A nanobody on a lysine-edged hydrophobic face of a response regulator

The surface covered here is a largely helical face of a response regulator from Roseburia, a member of a family of bacterial signalling proteins. Its middle is greasy, with phenylalanine side chains exposed, and its rim is polar and rich in positive charge. A binder therefore has two jobs: to fill the hydrophobic middle and to answer the charges around it.

The target chain reads: MCILIYEEDRKRRTMLERTIMQYERKKEFAIKVKSFDDAQEAFLHAQQNHIEAAFISMEDRYGHGFFLAKKLKKKNPHLNLIPMSMEPRFEKELMNMHISGYLAGLCTKGKILEELENLRY

The binder is a nanobody, a single antibody domain that makes most of its contacts through three loops, CDR1 to CDR3. The starting design reads: QVKLQQSGGGLVQPGGSLRLSCAASESVPDDYMMGWYRQAPGNQRELVATILSDGAINYADSVKGRFTISRDNAKNTVYLQMNNLEPGDTAVYYCNLFVWLENDEFANYWGQGTQVTVSS

Structure prediction before any mutation:
């Protein structure tokens, strides 16, 4: 399983990575995670690799996260897309993309684990 | 190469209104995002409002209900109508165009910036 993370905040990015690694240790299959703070680099990675899930920040400084999410989902309609945002953003547009989950408000380990349990293979 | 020409801006009293314009020098391909960012002295550039090629719009919380982004596709132009301006809106405003290129790389274009000053 390959998981992509796009998040500019280093602390949130690290917490996502660590939580996914803890979750992997409870699984009988490998989970590979690749994280990015740049939307173009994240997209290029997804073009070269099969990605089952993407955790994408909607709160990046330039709003590229929403654009990235839209492009990834258009390219792979079966992608497990999990937007992340402290404040509501793009709610109507995100609903139309058939997202797999949503990390609303303060991102905690418990919320991340709930979304990981809901991924569709 | 796309160039972005900004117009509008200036000095206004609190509660006043301004309209910013940003014209692209040529037709923009499908799959783009245009918008407005601002930078006050000592701060990083921050998102104000964006509009995608399919019409999806996003606003920063600090400007919701006061600012309106719109687009005239025939002129390759986006507008920012700024109402009920506050001193905290004082900044240099930059137009941005984010485009998906044929080689699947992103291209990022910035306008020259325009000063908006809200002062009593």

Residues are numbered sequentially along each chain, not by an antibody scheme. All structures and outcomes here come from computation on modelled interfaces, not from experiment, and whether any of these designs really binds is unknown.

In the starting model, CDR3 lies over the middle of the site: binder F98 rests on target H64 and F67, and binder W100 on target F43, F67 and K71. In CDR2, binder L52 covers target F66 and F67, while binder D54 forms a salt bridge with target K70. In CDR1, binder D31 pairs with target K71. The framework residues Y37 and W110 sit against target Y62.

Trial 1. What is modelled in this case is A56I, in CDR2, and it appears to enhance binding to the target. The original alanine touches only target E93. Isoleucine keeps that contact and adds one with target F66, probably because its larger hydrophobic side chain can reach the ring. A56I is carried forward into the current lead.

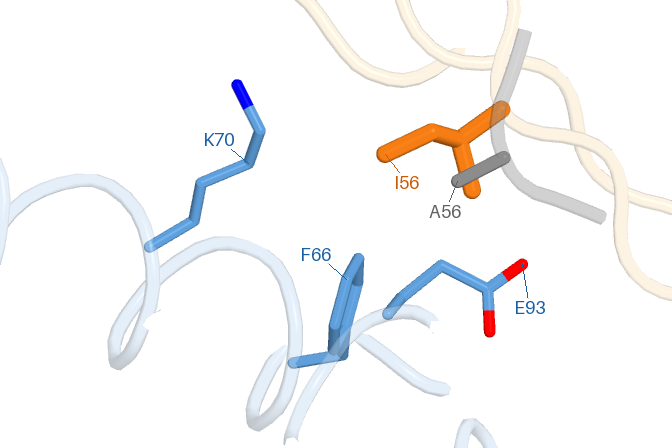
Close-up of A56I, with the old side chain in gray, the new one in orange and target residues F66, K70 and E93 in blue. Throughout, dashed lines are the polar contacts of just the one model drawn; the description keeps to bonds found in a majority of the models.

Trial 2. The predicted outcome of W100M/L101A, two neighbouring edits in CDR3, is an improvement for engagement of the target. Before the change, W100 lies on target F43 and K71, and L101 has no lasting contact. M100 touches F43, F67, L68 and K71, and the backbone of A101 hydrogen-bonds to target Q40. Methionine's slender hydrophobic chain may suit this greasy strip better than a broad indole, though the pair does not show which edit matters more. Both join the current lead.

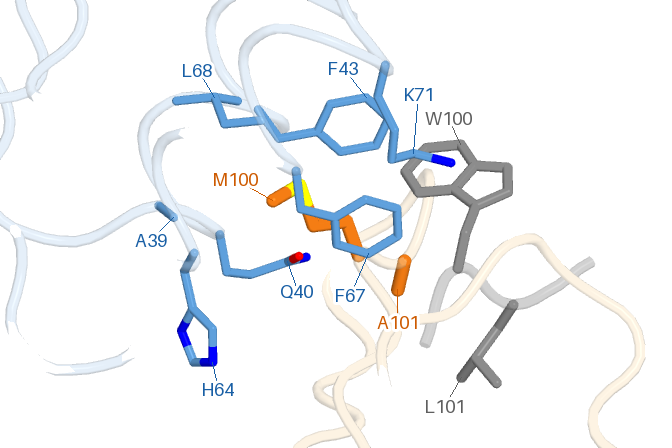
Close-up of W100M and L101A beside target residues A39, Q40, F43, H64, F67, L68 and K71.

Trial 3. If M100Y/D104Y is tested, it is expected to come out behind the current lead. Y100 still lies on target F43, F67 and K71 and gains a hydrogen bond to Q47, but the contact with L68 is gone. D104 only grazes target L44, and its tyrosine replacement finds no steady partner. Perhaps a rigid aromatic ring fills the strip less well than methionine, and the new hydrogen bond does not make up for it. The lead is unchanged.

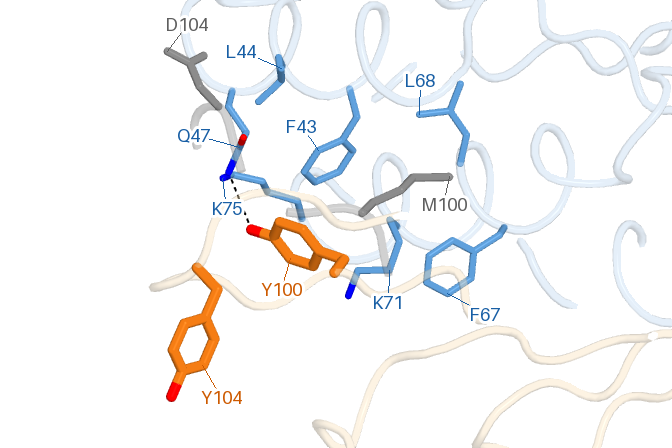
Close-up of M100Y and D104Y near target residues F43, L44, Q47, F67, L68, K71 and K75.

Trial 4. What is modelled in this case is L52A/M100T, and it appears to impair binding to the target severely. In the lead, L52 covers target F66, F67 and K70, while M100 covers F43, F67, L68 and K71. With both edits the model no longer settles on a trustworthy arrangement, so no new contacts can be read. Shrinking one hydrophobic side chain while making another polar plausibly strips too much from the greasy middle, but the blame cannot be divided. Neither edit is kept.

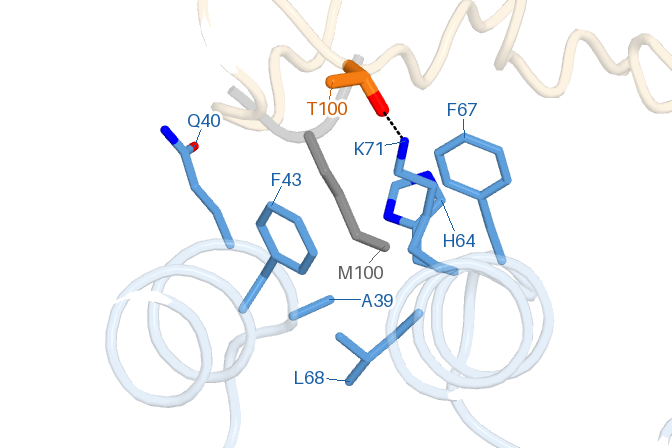
Close-up of M100T with target residues A39, Q40, F43, H64, F67, L68 and K71.

Trial 5. The predicted outcome of N103R/N108L, both in CDR3, is no real change for engagement of the target. N103 only brushes target L44, and R103 has no steady contact; position 108 stays at the fringe of target H64 with either side chain. Residues that carry so little of the interface probably have little to lose. The lead stays as it was.

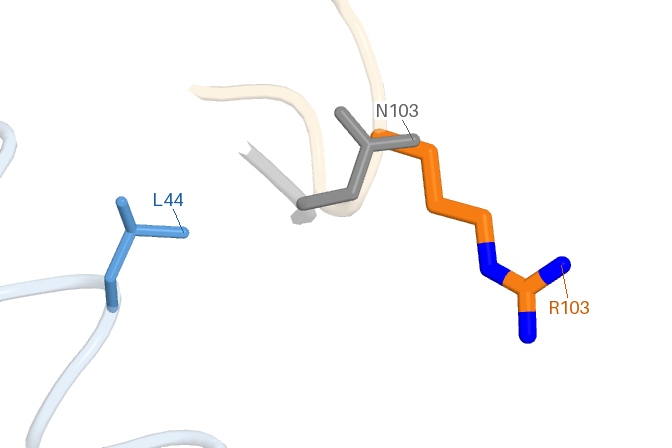
Close-up of N103R near target residue L44.

Trial 6. If I57V/A101W is tested, it should come out behind the current lead, according to the model. Position 57, in CDR2, lightly touches target E93 before and after. At 101 the backbone hydrogen bond to target Q40 disappears, and M100 next door loses F67 and L68. New backbone hydrogen bonds from D104 to Q47 and from F106 to Q40 do not compensate. The likeliest reason is size, with the bulky tryptophan disturbing how this part of CDR3 lies. Neither edit is adopted.

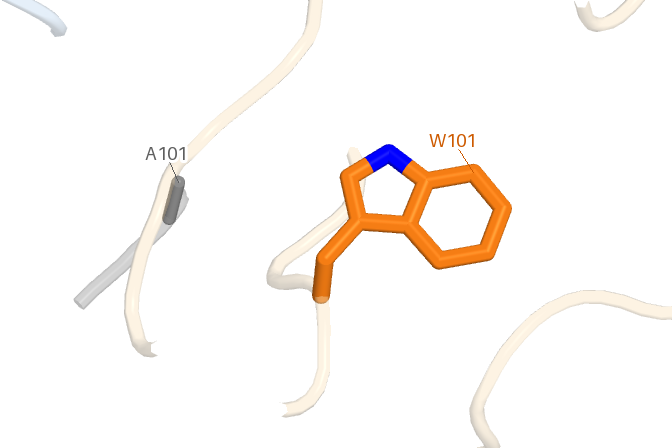
Close-up of A101W, with the old binder laid onto the new pose and no target residue close enough to be drawn.

Trial 7. What is modelled in this case is M33L/M100T, and it appears to leave predicted binding to the target about where it was. L33, in CDR1, keeps target F67 but gives up G63 and H64. T100 keeps only K71, to which it also hydrogen-bonds, and loses F43, F67 and L68. Several polar contacts appear elsewhere, including D31 against K71 and N96 with H64, and may offset the lost hydrophobic cover. So threonine at 100 is not ruinous in every setting. The lead is retained.

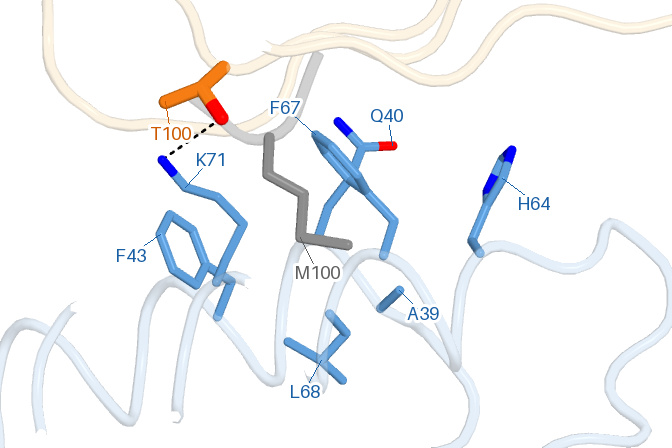
Close-up of M100T in the M33L/M100T variant, with target residues A39, Q40, F43, H64, F67, L68 and K71.

Trial 8. The predicted outcome of F98L/E105S, both in CDR3, is again no clear change for engagement of the target. L98 rests on target H64 and F67 just as F98 does, and S105 comes only to the edge of F43, where E105 had no steady contact. It seems that position 98 needs hydrophobic character more than an aromatic ring. The lead does not change.

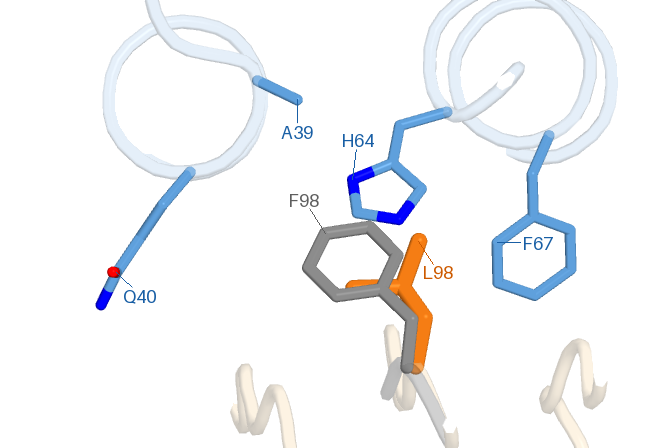
Close-up of F98L with target residues A39, Q40, H64 and F67.

Trial 9. If N58D/E102T is tested, it is predicted to come out ahead of the current lead. N58, in CDR2, lies against target F90; D58 keeps that contact and adds a salt bridge with target R89. In CDR3, E102 lies on target F43, while T102 merely grazes F43 and L44. The new pairing of opposite charges is the likelier source of the gain, but two edits arrive together here. Both are carried forward.

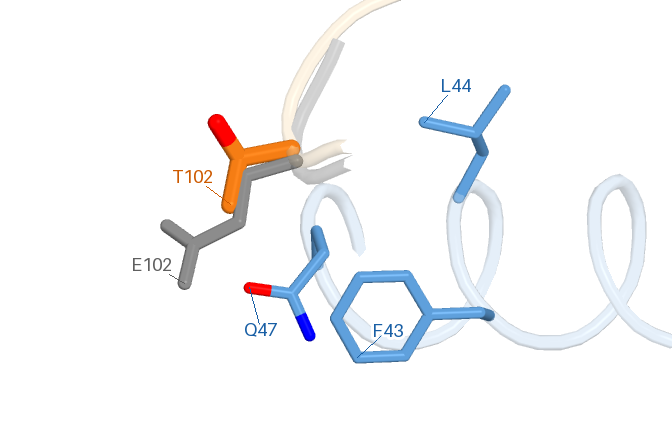
Close-up of E102T near target residues F43, L44 and Q47.

Trial 10. What is modelled in this case is D58N, a reversal of one edit with T102 left in place, and it appears to impair binding to the target. N58 still touches F90, but the salt bridge with R89 is gone, and D31 also loses its contact with F67. Because this edit stands alone, it supports the view that the negative charge at 58 is worth having. D58 stays in the lead.

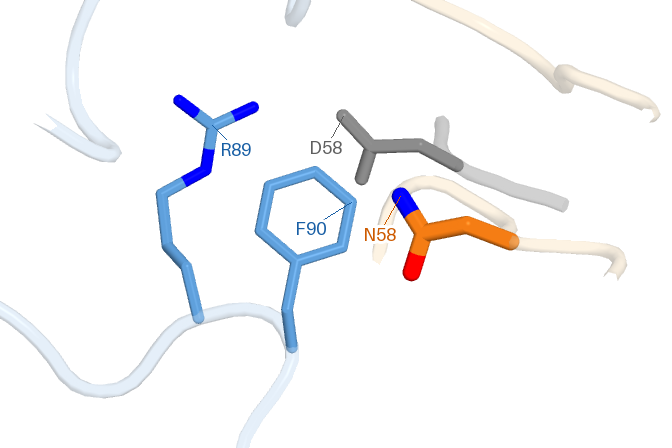
Close-up of D58N with target residues R89 and F90.

Trial 11. The predicted outcome of D54G, a single CDR2 edit, is a heavy loss for engagement of the target. D54 forms a salt bridge with target K70, and glycine has no side chain with which to replace it. The model offers no dependable arrangement for the variant, so the contacts that follow are unknown. Losing the charge opposite K70 is the simplest explanation. D54 is kept.

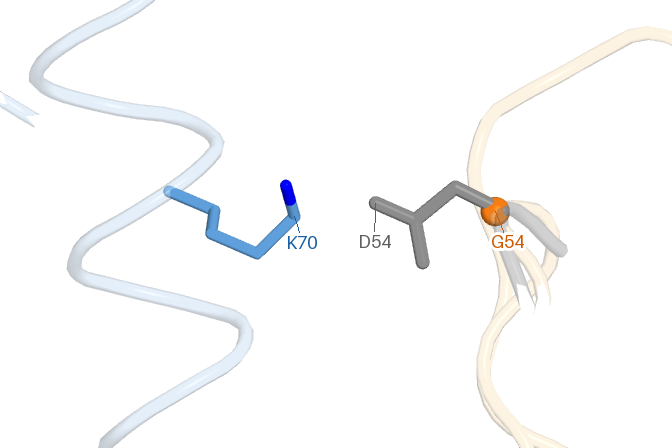
Close-up of D54G, with the variant laid onto the earlier design's pose and target residue K70 drawn.

Trial 12. If L52I/D104E is tested, it should come out level with the current lead, as far as the model can tell. I52 still covers target F66 and F67, though not K70. E104 only skims target Q48, where D104 had no steady contact. Leucine and isoleucine are similar in size and greasiness, which may be why the exchange costs so little. The lead stands.

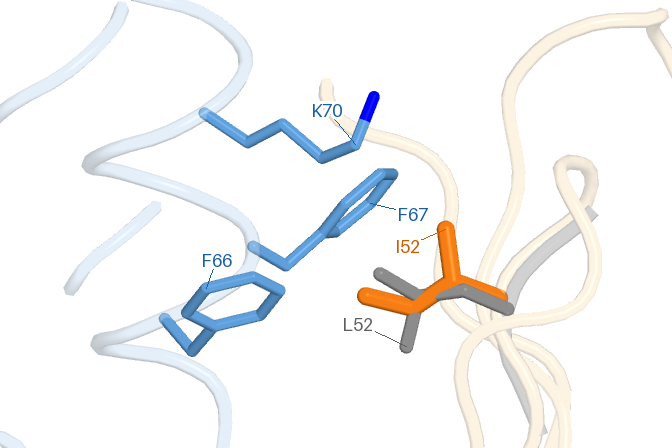
Close-up of L52I with target residues F66, F67 and K70.

Trial 13. What is modelled in this case is I56K/F98R, and it appears to impair binding to the target badly. In the lead, I56 touches F66, K70, F90 and E93, and F98 touches H64 and F67. No reliable pose emerges with the new side chains. Both edits put positive charge where hydrophobic side chains had been, beside aromatic rings and, at 56, close to K70. That is a plausible cause, though the two effects cannot be separated. Neither edit is accepted.

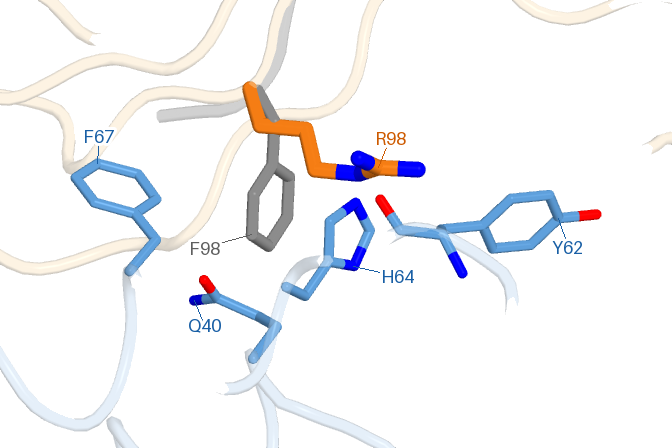
Close-up of F98R, with the variant laid onto the earlier design's pose and target residues Q40, Y62, H64 and F67 drawn.

Trial 14. The predicted outcome of P29D/I57T, one edit in CDR1 and one in CDR2, is an improvement for engagement of the target. Neither original residue has a steady contact. D29 gains none, and T57 only skims target F90. These contacts do not explain the gain, and the pair does not show which edit is responsible. Both enter the current lead.

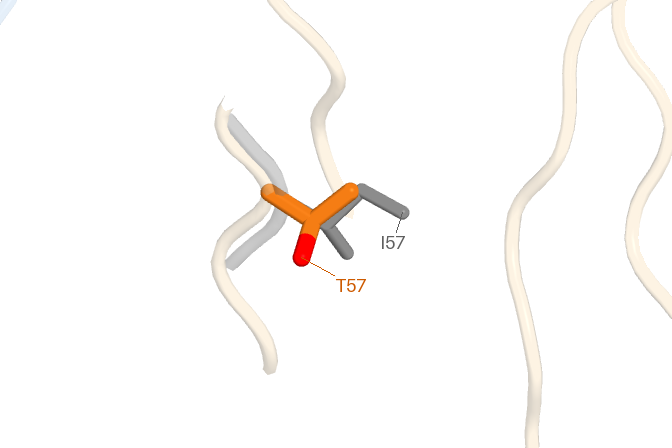
Close-up of I57T, with no target residue close enough to be drawn.

Trial 15. If M100V/A101Y is tested, it is expected to come out behind the current lead. M100 now touches A39, F43, F67, L68 and K71 and makes a backbone hydrogen bond to K71. V100 keeps only F43, F67 and K71, and Y101 lacks the backbone hydrogen bond that A101 makes to Q40. In CDR1, the salt bridge to K71 passes from D30 to D31. Valine's shorter side chain probably covers less of the strip, though the tyrosine may contribute too. The lead holds.

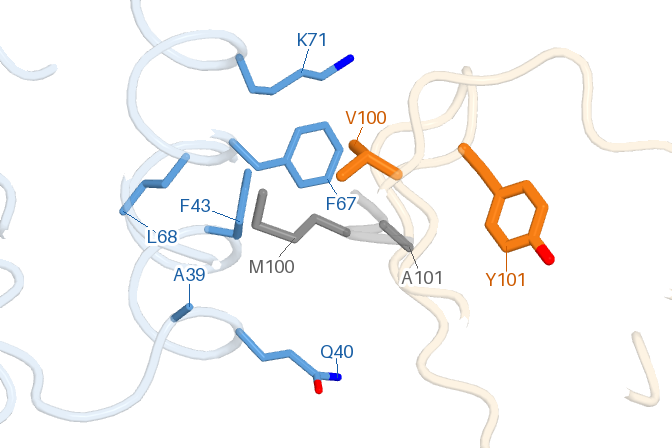
Close-up of M100V and A101Y with target residues A39, Q40, F43, F67, L68 and K71.

Trial 16. What is modelled in this case is D58S, and it appears to impair binding to the target severely. S58 still touches F90 but cannot form the salt bridge with R89. Nearby, L52 loses F66, and I56 loses both F66 and E93. Serine is polar but uncharged, so the loss again fits a need for negative charge at 58. D58 remains.

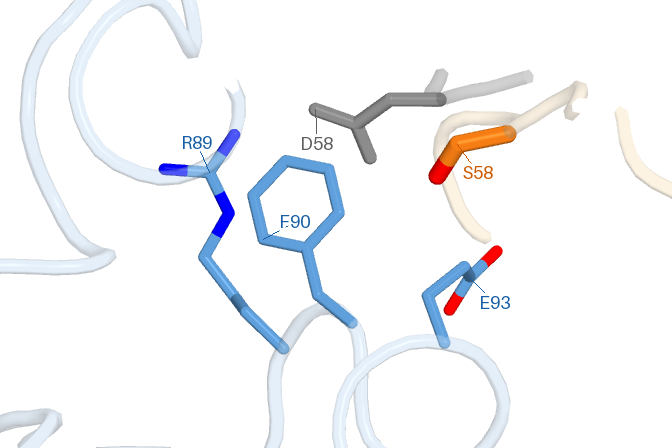
Close-up of D58S with target residues R89, F90 and E93.

The overall best is therefore the lead formed in trial 14, which combines P29D, A56I, I57T, N58D, W100M, L101A and E102T. It is predicted to be far better than the starting design. Its sequence reads: QVKLQQSGGGLVQPGGSLRLSCAASESVDDDYMMGWYRQAPGNQRELVATILSDGITDYADSVKGRFTISRDNAKNTVYLQMNNLEPGDTAVYYCNLFVMATNDEFANYWGQGTQVTVSS

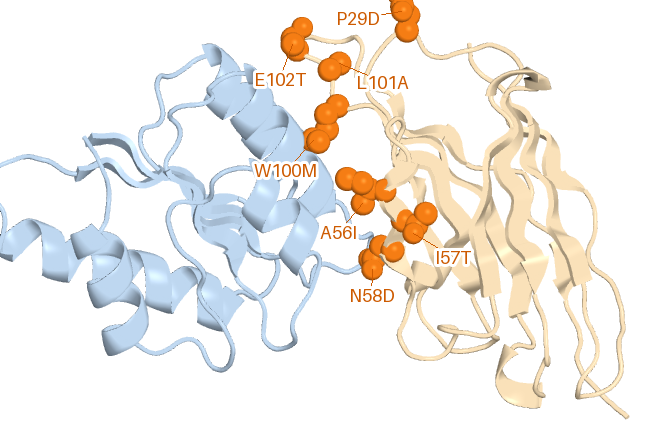
The whole final complex, with the target in pale blue, the binder in pale orange and the side chains that differ from the start as orange spheres.

What this target wants, as far as the predictions show, is a hydrophobic centre flanked by well-placed negative charge. Binder position 100 favors methionine over F43, F67 and L68: the tryptophan, tyrosine and valine versions all rank lower, and threonine does no better than level, though always with a second edit present. Position 52 favors leucine or isoleucine, position 56 isoleucine over alanine, and position 98 phenylalanine or leucine.

Around that centre, aspartate at 58 has the clearest support, since asparagine and serine each fall behind when tried alone. Aspartate at 54, facing K70, also looks essential, though only glycine has been tried there. D30 and D31 face K71 and K74 in the final model, but neither has been varied.

Position 101 seems to want a small residue that leaves its backbone free to meet Q40; tryptophan and tyrosine appear only in pairs that lose. The predictions advise against positive charge at 56 and 98, where lysine and arginine fail together. The benefits of D29, T57 and T102 remain unassigned, and edits at the margins, such as 103 and 108, promise little.